# Tuning a nanobody against a Microbacterium polyketide cyclase family protein

The target was a Microbacterium protein annotated as "polyketide cyclase / dehydrase and lipid transport", possibly represented here by just one domain. The binder was a nanobody, a single antibody domain whose framework carries the loops CDR1, CDR2 and CDR3.

Target sequence: MPRQYVDVVEHIDAPAEAVFDRINELGRFNDWNPFPTMDPTTVTSNEGPTSGVGSVFLYEGRRLGKGRMEITGTERPSRLDVAMTFWTPKPSTSDVVFSITPAAAGGVDVHWIVSGEVNVRTWIMGKLFLDKMLANTFLTGLGTLKTLVESEIA

Starting nanobody: QLQLVESGGGLVQPGGSLRLSCEASGSTSGILSYAWYRQAPGKQRELVAWINPFGFTDYADSVKGRFTISRDNAKNTVYLQMNSLRPEDTAIYYCAALEPGRGGTPAHWGKGTPVTVSS

Predicted complex (target, then binder):
């Protein structure tokens, strides 16, 4: 079974460092987080430092459920590792990677990658419809990130 | 820019029905989530119902079973069917669209359409 079940990419016309620093500031994840728009009852909070390893983002919505994201590793400006836990109601964990690579024509390509064991898909992945839904949601988030970062450096 | 125009509000007797419409126009980067909010005089604006791009819906407990949200993507229109109306449903009803970057707070609002439920 493949371990990787979501991999979406967005091109951002900005330095890798600007993109990395914006993702790394998990305390401001709501500036581009697509998930509250999928369930407007969602409440969010943060724990730990505002950015970097140990930064935690928490959410809970009536339909979206409860989740936790923690930055577990970074390699500036190219990579962030995030542990993602969902409760539905039992916890399951996915590995999230943000990968930032130079694009041939300038700017960077930002990958949002989610992977895990097959049996953790009951709350995120595992079905073609759910895979498409998550991919579209993540692309919406990356599109907002693109707009934010590009407008900040313009 | 996305624009939202509500219609269908009015005066209705208790037990009656109204259907609100919200027509969306302007450019978007995809199919959005839409919500209906309401605000009674002297009260905070409250979420009534919502529909996301994948067809999932939910309702405030106070309207569950009486109100139905739906969408017609071909007409870019969102509906709120309100049945078994009660005086406490009296409020200005707002259509709203959700985009990332506001923590779930709507980015776009209509002007509102008043609904009065009274004898």
């Amino acid at each position: 079974m493949p371990r990787q079940y979501v991999d979406v990419v967005e091109h951002i016309d900005a330095p890798a460092e600007a993109v990395f620093d914006r993702i790394n500031e998990l305390g401001r994840f709501n500036d581009w987080n697509p998930f509250p728009t999928m369930d407007p009852t969602t409440v969010t909070s943060n724990e730990g430092p505002t950015s970097g390893v140990g930064s935690v983002f928490l959410y809970e919505g009536r339909r979206l459920g409860k989740g936790r994201m923690e930055i577990t590793g970074t390699e500036r400006p190219s990579r962030l590792d995030v542990a993602m836990t969902f409760w539905t109601p039992k916890p399951s964990t996915s590995d999230v990677v943000f990968s930032i690579t130079p694009a041939a024509a300038g700017g960077v390509d930002v990958h949002w990658i989610v992977s895990g064991e097959v049996n953790v898909r009951t709350w995120i992945m595992g079905k073609l419809f759910l895979d498409k839904m998550l991919a579209n949601t993540f692309l919406t988030g990356l599109g907002t990130l693109k707009t934010l970062v590009e407008s900040e450096i313009a | 820019q996305l624009q939202l125009v509500e219609s269908g509000g009015g005066l209705v007797q208790p037990g009656g029905s109204l259907r609100l419409s919200c027509e969306a126009s302007g450019s978007t980067s995809g199919i959005l989530s839409y919500a209906w909010y309401r605000q009674a005089p002297g009260k905070q604006r409250e979420l009534v119902a919502w529909i996301n791009p994948f067809g999932f819906t939910d309702y405030a407990d106070s309207v569950k079973g009486r109100f139905t949200i739906s969408r017609d993507n071909a007409k870019n229109t969102v509906y709120l069917q309100m049945n078994s109306l009660r005086p406490e449903d009296t409020a200005i009803y707002y259509c709203a669209a959700l985009e990332p970057g506001r923590g779930g707070t709507p980015a776009h609002w209509g002007k509102g359409t008043p609904v009065t439920v009274s004898s």

Residues are numbered sequentially along each chain, with no antibody numbering scheme. The site on the target comprised a run of helix and loop from Asn30 to Thr41, a positively charged loop bearing Arg62 and Arg63, and a helical face from Phe129 to Thr144.

None of these nanobodies was made or assayed, so all structures and outcomes are computed predictions. Each mutant was built from, and compared with, the best design up to that point, called the parent sequence.

## 1. G103P

The first edit put proline in place of Gly103, a CDR3 residue that only grazed the target's Asn30 and Pro36. It was predicted to destabilize the complex severely, and no reliable pose emerged. Proline restricts the backbone far more than glycine does, so it may have ruled out a shape the loop needed.

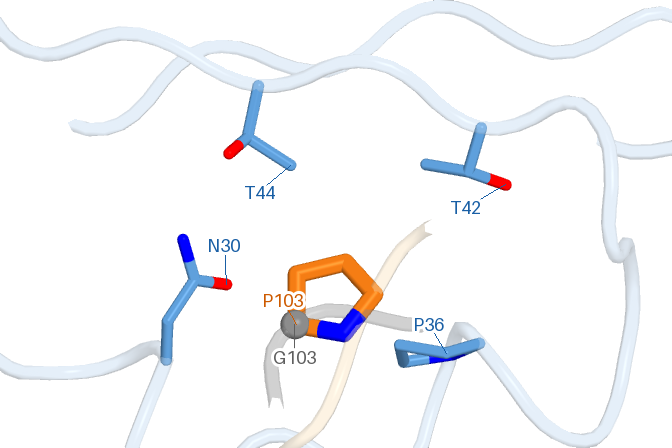
G103P is shown with the old residue in gray, the new one in orange, and target residues Asn30, Pro36, Thr42 and Thr44 in blue. Only one of the repeated predictions is pictured each time, with dashes for its possible hydrogen bonds; the discussion ignores those that don't recur across predictions.

## 2. D58N

Asp58 in CDR2 formed a salt bridge with the target's Arg62 and rested against its Arg63. Changing it to asparagine brought a large predicted loss, and the nanobody could not be placed with confidence. Asparagine has nearly the shape of aspartate but is neutral, which points to the negative charge as the likely requirement.

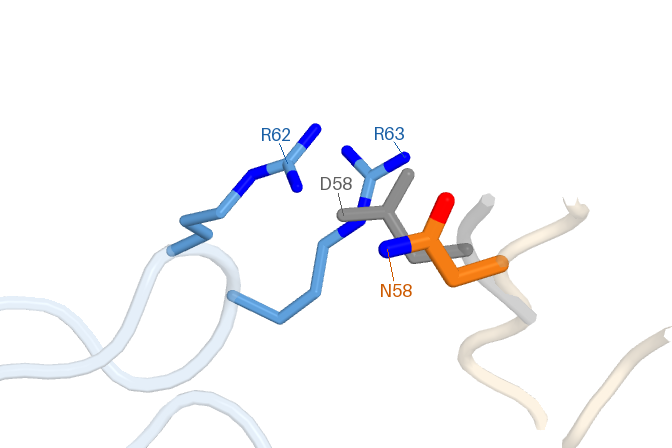
D58N is shown beside target residues Arg62 and Arg63.

## 3. D58Q

This mutant replaced the same aspartate, the partner of the target's Arg62, with glutamine. The predicted effect was strongly negative, with no dependable binding geometry. Glutamine reaches farther and can form hydrogen bonds, but apparently neither made up for the missing charge.

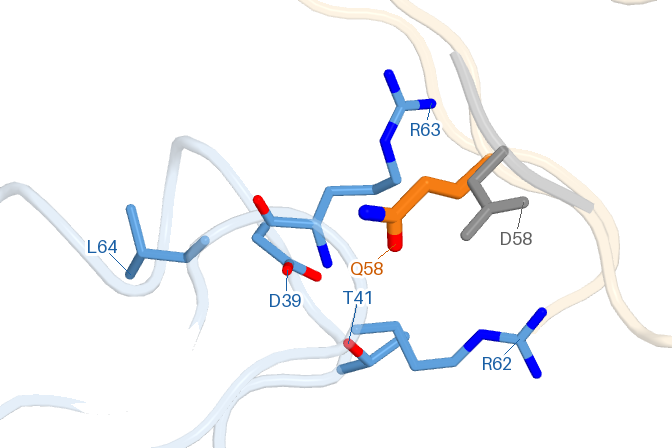
D58Q is laid onto the parent's pose, with target residues Asp39, Thr41, Arg62, Arg63 and Leu64.

## 4. F54I/P100N

Phe54 in CDR2, which lay against the target's Met38 and Met133, became isoleucine. Pro100 in CDR3, which sat on the target's Pro34, Thr37, Thr140 and Thr144, became asparagine. Together the edits were predicted to diminish binding sharply, and the pose became uncertain. Each removed a ring that made nonpolar contacts, so either or both could have been responsible.

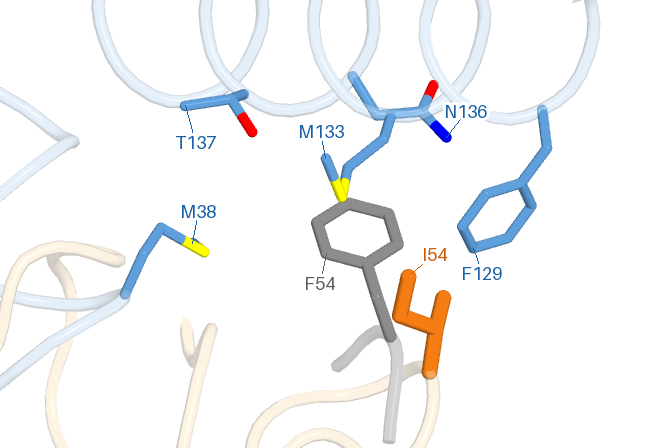
F54I is superimposed on the parent's pose, among target residues Met38, Phe129, Met133, Asn136 and Thr137.

## 5. F54Y/T57E

Here Phe54, next to the target's methionines, became tyrosine, while Thr57, whose backbone hydrogen-bonded to the target's Arg63, became glutamate. The pair was predicted to stabilize the complex, and this mutant became the parent sequence.

Tyr54 kept the methionine contacts and also reached the target's Phe129, while Glu57 preserved the backbone bond. Broader aromatic packing may have helped, as may extra negative charge near the arginine loop, but the two contributions could not be separated.

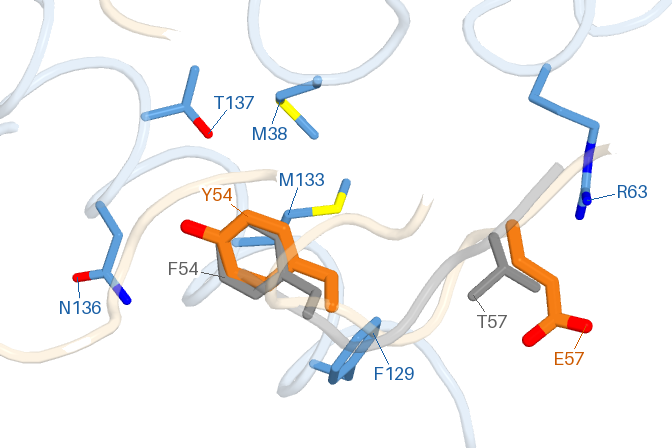
F54Y/T57E is shown with target residues including Met38, Arg63, Phe129 and Met133.

## 6. W50V

Trp50 in CDR2 spread across the target's Met38, Asp39, Pro40 and Arg63. Shrinking it to valine was predicted to be very harmful, and no convincing complex was found. The broad indole ring linked two segments of the target, a span that valine was probably too small to cover.

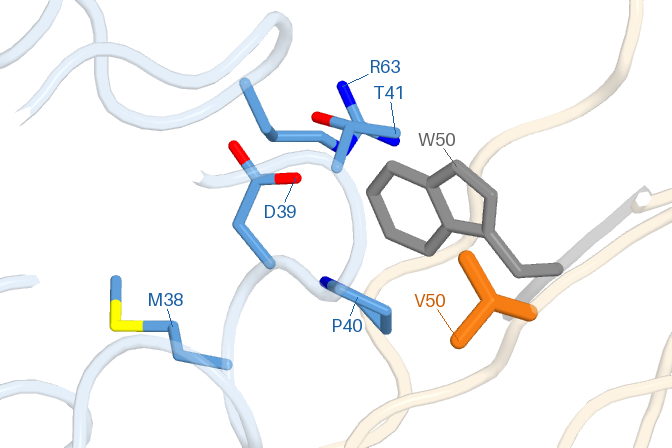
W50V is shown facing target residues Met38, Asp39, Pro40, Thr41 and Arg63.

## 7. G101N

Asparagine replaced Gly101, a CDR3 residue in faint contact with the target's Asn30, Asp31 and Asn33. A large predicted loss followed, leaving the nanobody without a well-defined position. The glycine offered little contact to lose, so its value may have lain in its small size or backbone freedom.

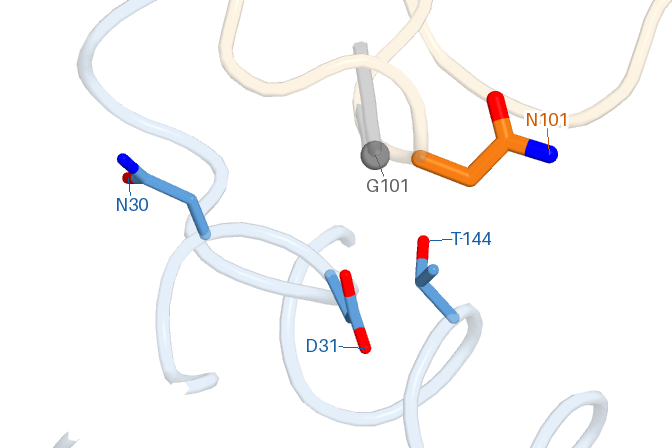
G101N is shown near target residues Asn30, Asp31 and Thr144.

## 8. G103H

In the parent sequence, Gly103 now skimmed the target's Pro36 and Thr42. Histidine at this position was predicted to diminish binding, even though it packed against the target's Asn30 and hydrogen-bonded to it. Taken with the proline result, this suggests that glycine's flexibility was worth more than the added contacts.

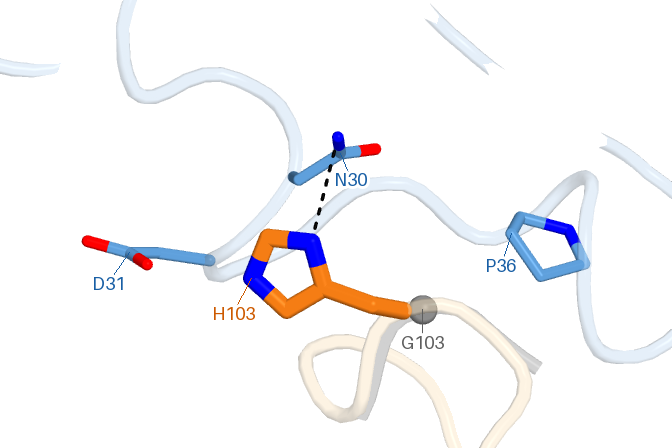
G103H is shown with target residues Asn30, Asp31 and Pro36.

## 9. N52W

Asn52 in CDR2 nestled against the target's Met38 and hydrogen-bonded to its backbone. Swapping it for tryptophan was predicted to destabilize the complex greatly. No trustworthy pose remained, plausibly because the bulky ring could not fit where a small amide had approached the target's main chain.

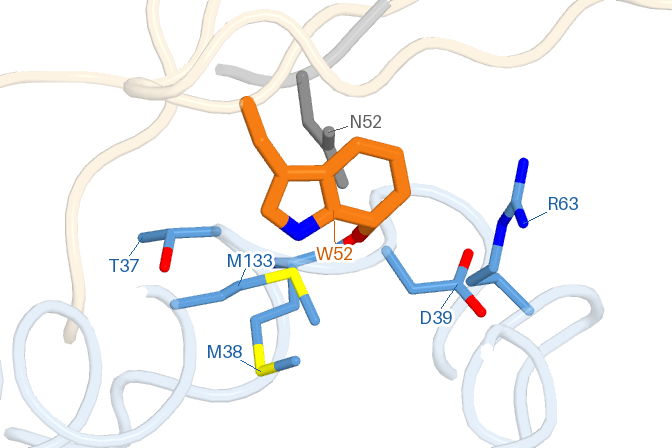
N52W is shown among target residues Thr37, Met38, Asp39, Arg63 and Met133.

## 10. D58L

Leucine took the place of Asp58, the binder's acid facing the target's Arg62 and Arg63. The predicted effect was heavily negative, and the binding mode was unresolved. Leucine can pack against an arginine's carbon chain but cannot form a salt bridge. Like both amides, it lacked a negative charge, the simplest explanation for all three results.

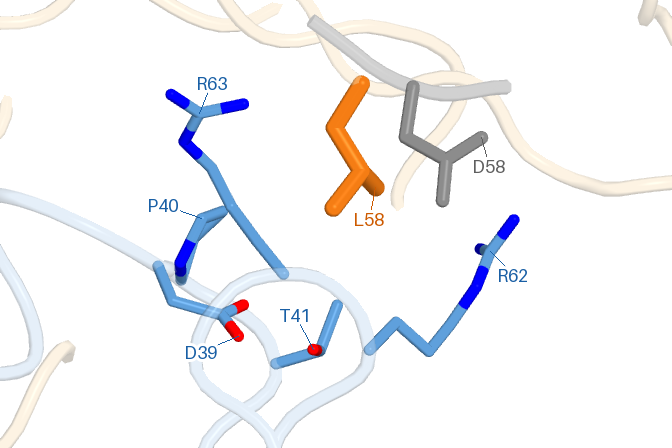
D58L is shown with target residues Asp39, Pro40, Thr41, Arg62 and Arg63.

## 11. G101S

This edit put serine at Gly101, which brushed the target's Asn30, Asp31 and Asn33. It was predicted to be very harmful.

Ser101 made only glancing contact with the target's Asp31 and Thr144, and the binder's Asn52 lost its hydrogen bond to the target's Met38 backbone. These shifts hardly explain so large a loss. As with asparagine, adding a side chain may have disturbed the shape of CDR3.

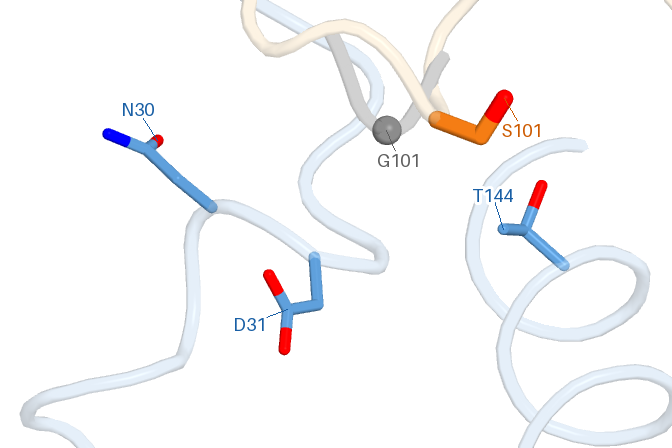
G101S is shown beside target residues Asn30, Asp31 and Thr144.

## 12. N52I/G101T

Isoleucine replaced Asn52, the hydrogen-bond partner of the target's Met38, and threonine replaced Gly101, at the fringe of the target's Asn30, Asp31 and Asn33. The combination gave a predicted loss.

Ile52 lay against the target's Met38 and Met133, while Thr101 scarcely reached its Asn30. The binder's Trp50, Tyr54 and Pro100 picked up contacts with the target's Thr41, Lys132 and Trp32, respectively. However, Tyr54 left Met38, and the target's Arg62 lost both its salt bridge to Asp58 and its hydrogen bond to the binder's Tyr59 backbone. The new packing probably did not repay those losses, though neither edit can be blamed alone.

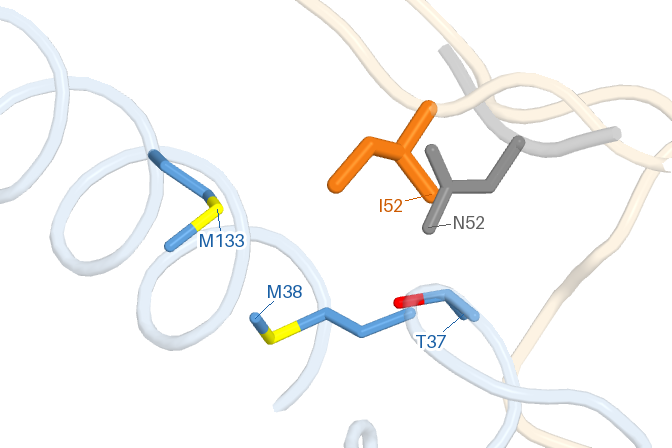
N52I is shown with target residues Thr37, Met38 and Met133.

## 13. E99R

Glu99 in CDR3 had only marginal contact with the target's Thr37. Reversing its charge with arginine was predicted to boost binding, and the edit joined F54Y/T57E in the parent sequence.

Arg99 itself still only grazed Thr37. Elsewhere, Leu32 in CDR1 settled onto the target's Pro34, Thr37 and Thr140, while Asn52 gave up its hydrogen bond to the target's Met38. The benefit therefore seems indirect, perhaps a shift in the loops that brought the leucine into play.

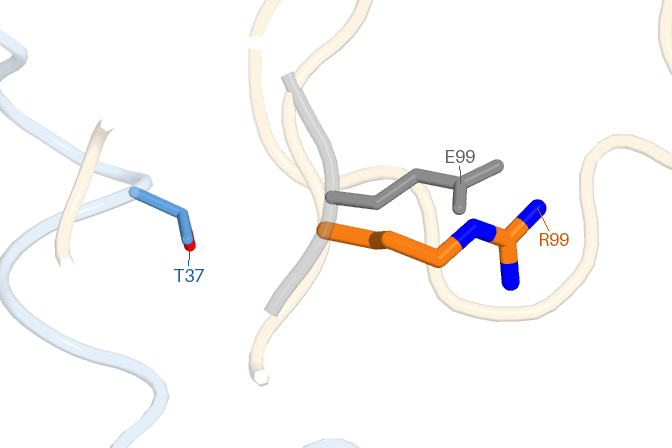
E99R is shown next to target residue Thr37.

## 14. E57W

Glu57, which bonded to the target's Arg63 through its own backbone, was changed to tryptophan. This was predicted to destabilize the complex.

Trp57 retained that bond, but the backbone of the binder's Tyr59 lost its hydrogen bond to the target's Arg62. A large neutral ring may have nudged this stretch out of place, or weakened its attraction to the positive loop.

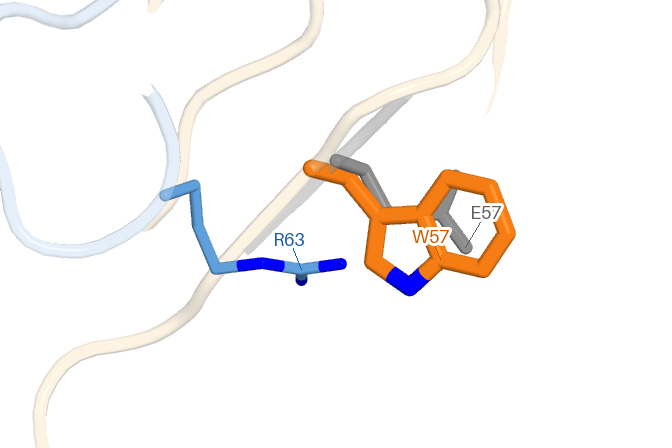
E57W is shown alongside target residue Arg63.

## 15. Y54K

By now Tyr54 leaned on the target's Met38 and Met133 and hydrogen-bonded to the Met133 backbone. Substituting lysine produced a large predicted loss.

Lys54 kept only the packing against Met133. The binder's Asn52 gained contact with that methionine, and Asp58 added a salt bridge to the target's Arg63, but these did not compensate. A flexible, charged side chain was probably a poor match for a methionine patch that suited aromatic rings.

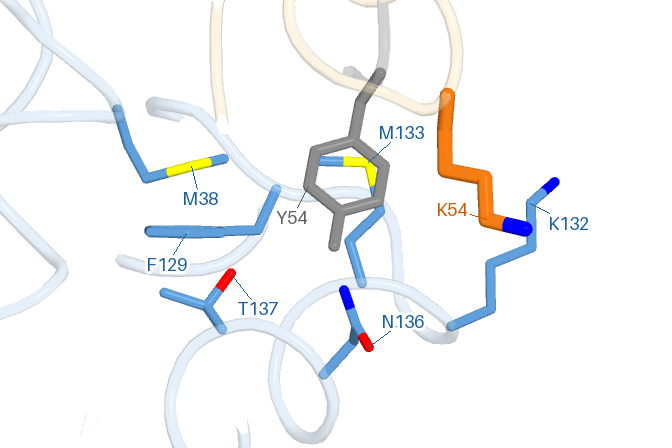
Y54K is shown with target residues including Met38, Phe129, Lys132 and Met133.

## 16. P53V

Pro53 in CDR2 had touched the target's Met38 in the starting design, but had no consistent contact in the parent sequence. Changing it to valine was predicted to be helpful, and the edit was kept.

Val53 made no lasting contact either, but its neighbors did. Asn52 regained its hydrogen bond to the target's Met38 backbone, and Tyr54 formed one with the target's Asn136. Releasing proline's constraint may have let both align better.

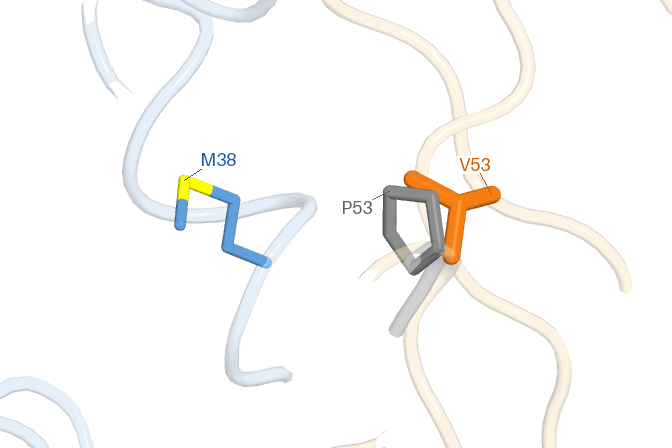
P53V is shown near target residue Met38.

## What this target wants from a binder

The best design overall carried P53V/F54Y/T57E/E99R. It had a confidently modelled interface and a large predicted gain over the start.

Final nanobody: QLQLVESGGGLVQPGGSLRLSCEASGSTSGILSYAWYRQAPGKQRELVAWINVYGFEDYADSVKGRFTISRDNAKNTVYLQMNSLRPEDTAIYYCAALRPGRGGTPAHWGKGTPVTVSS

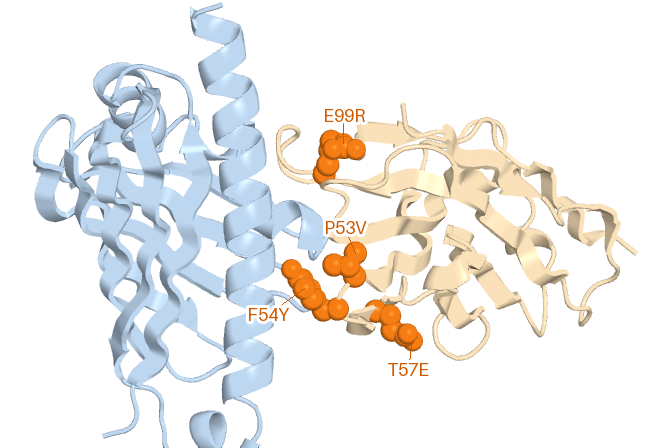
The whole final complex is shown with the target in pale blue, the binder in pale orange, and side chains that differ from the start as orange spheres.

Opposite the target's Arg62 and Arg63, the predictions favored negative charge. The binder's Asp58 and framework Asp61 formed salt bridges with Arg62, and every neutral replacement tried at position 58 brought a large predicted loss. At position 57, which bonded through its backbone, glutamate was preferred to tryptophan.

Around the target's Met38, they favored aromatic rings flanking a small polar residue. The binder's Trp50 covered the target's Asp39, Pro40 and Arg63, and Asn52 bonded to the Met38 backbone. Tyr54 combined packing on the target's Met38 and Met133 with hydrogen bonds to its Asn136, Thr137 and Met133 backbone.

Nonpolar side chains covered the target's prolines and threonines. The binder's Leu32 and Pro100 met Pro34 and Thr140, and its Leu47 and Leu98 met Pro40. Its Ser33 also bonded to the target's Thr37 backbone, and Phe56 lay against the target's Arg63 and Phe129. None of these binder residues was varied alone, so their roles rest mainly on the modelled contacts.

The predictions also favored valine at binder position 53, arginine at 99, and glycine at 101 and 103, probably for their effects on loop shape. They argued against neutralizing Asp58, shrinking Trp50, crowding position 52, removing the ring at 54, or treating the CDR3 glycines at 101 and 103 as spare room merely because they hardly touched the target.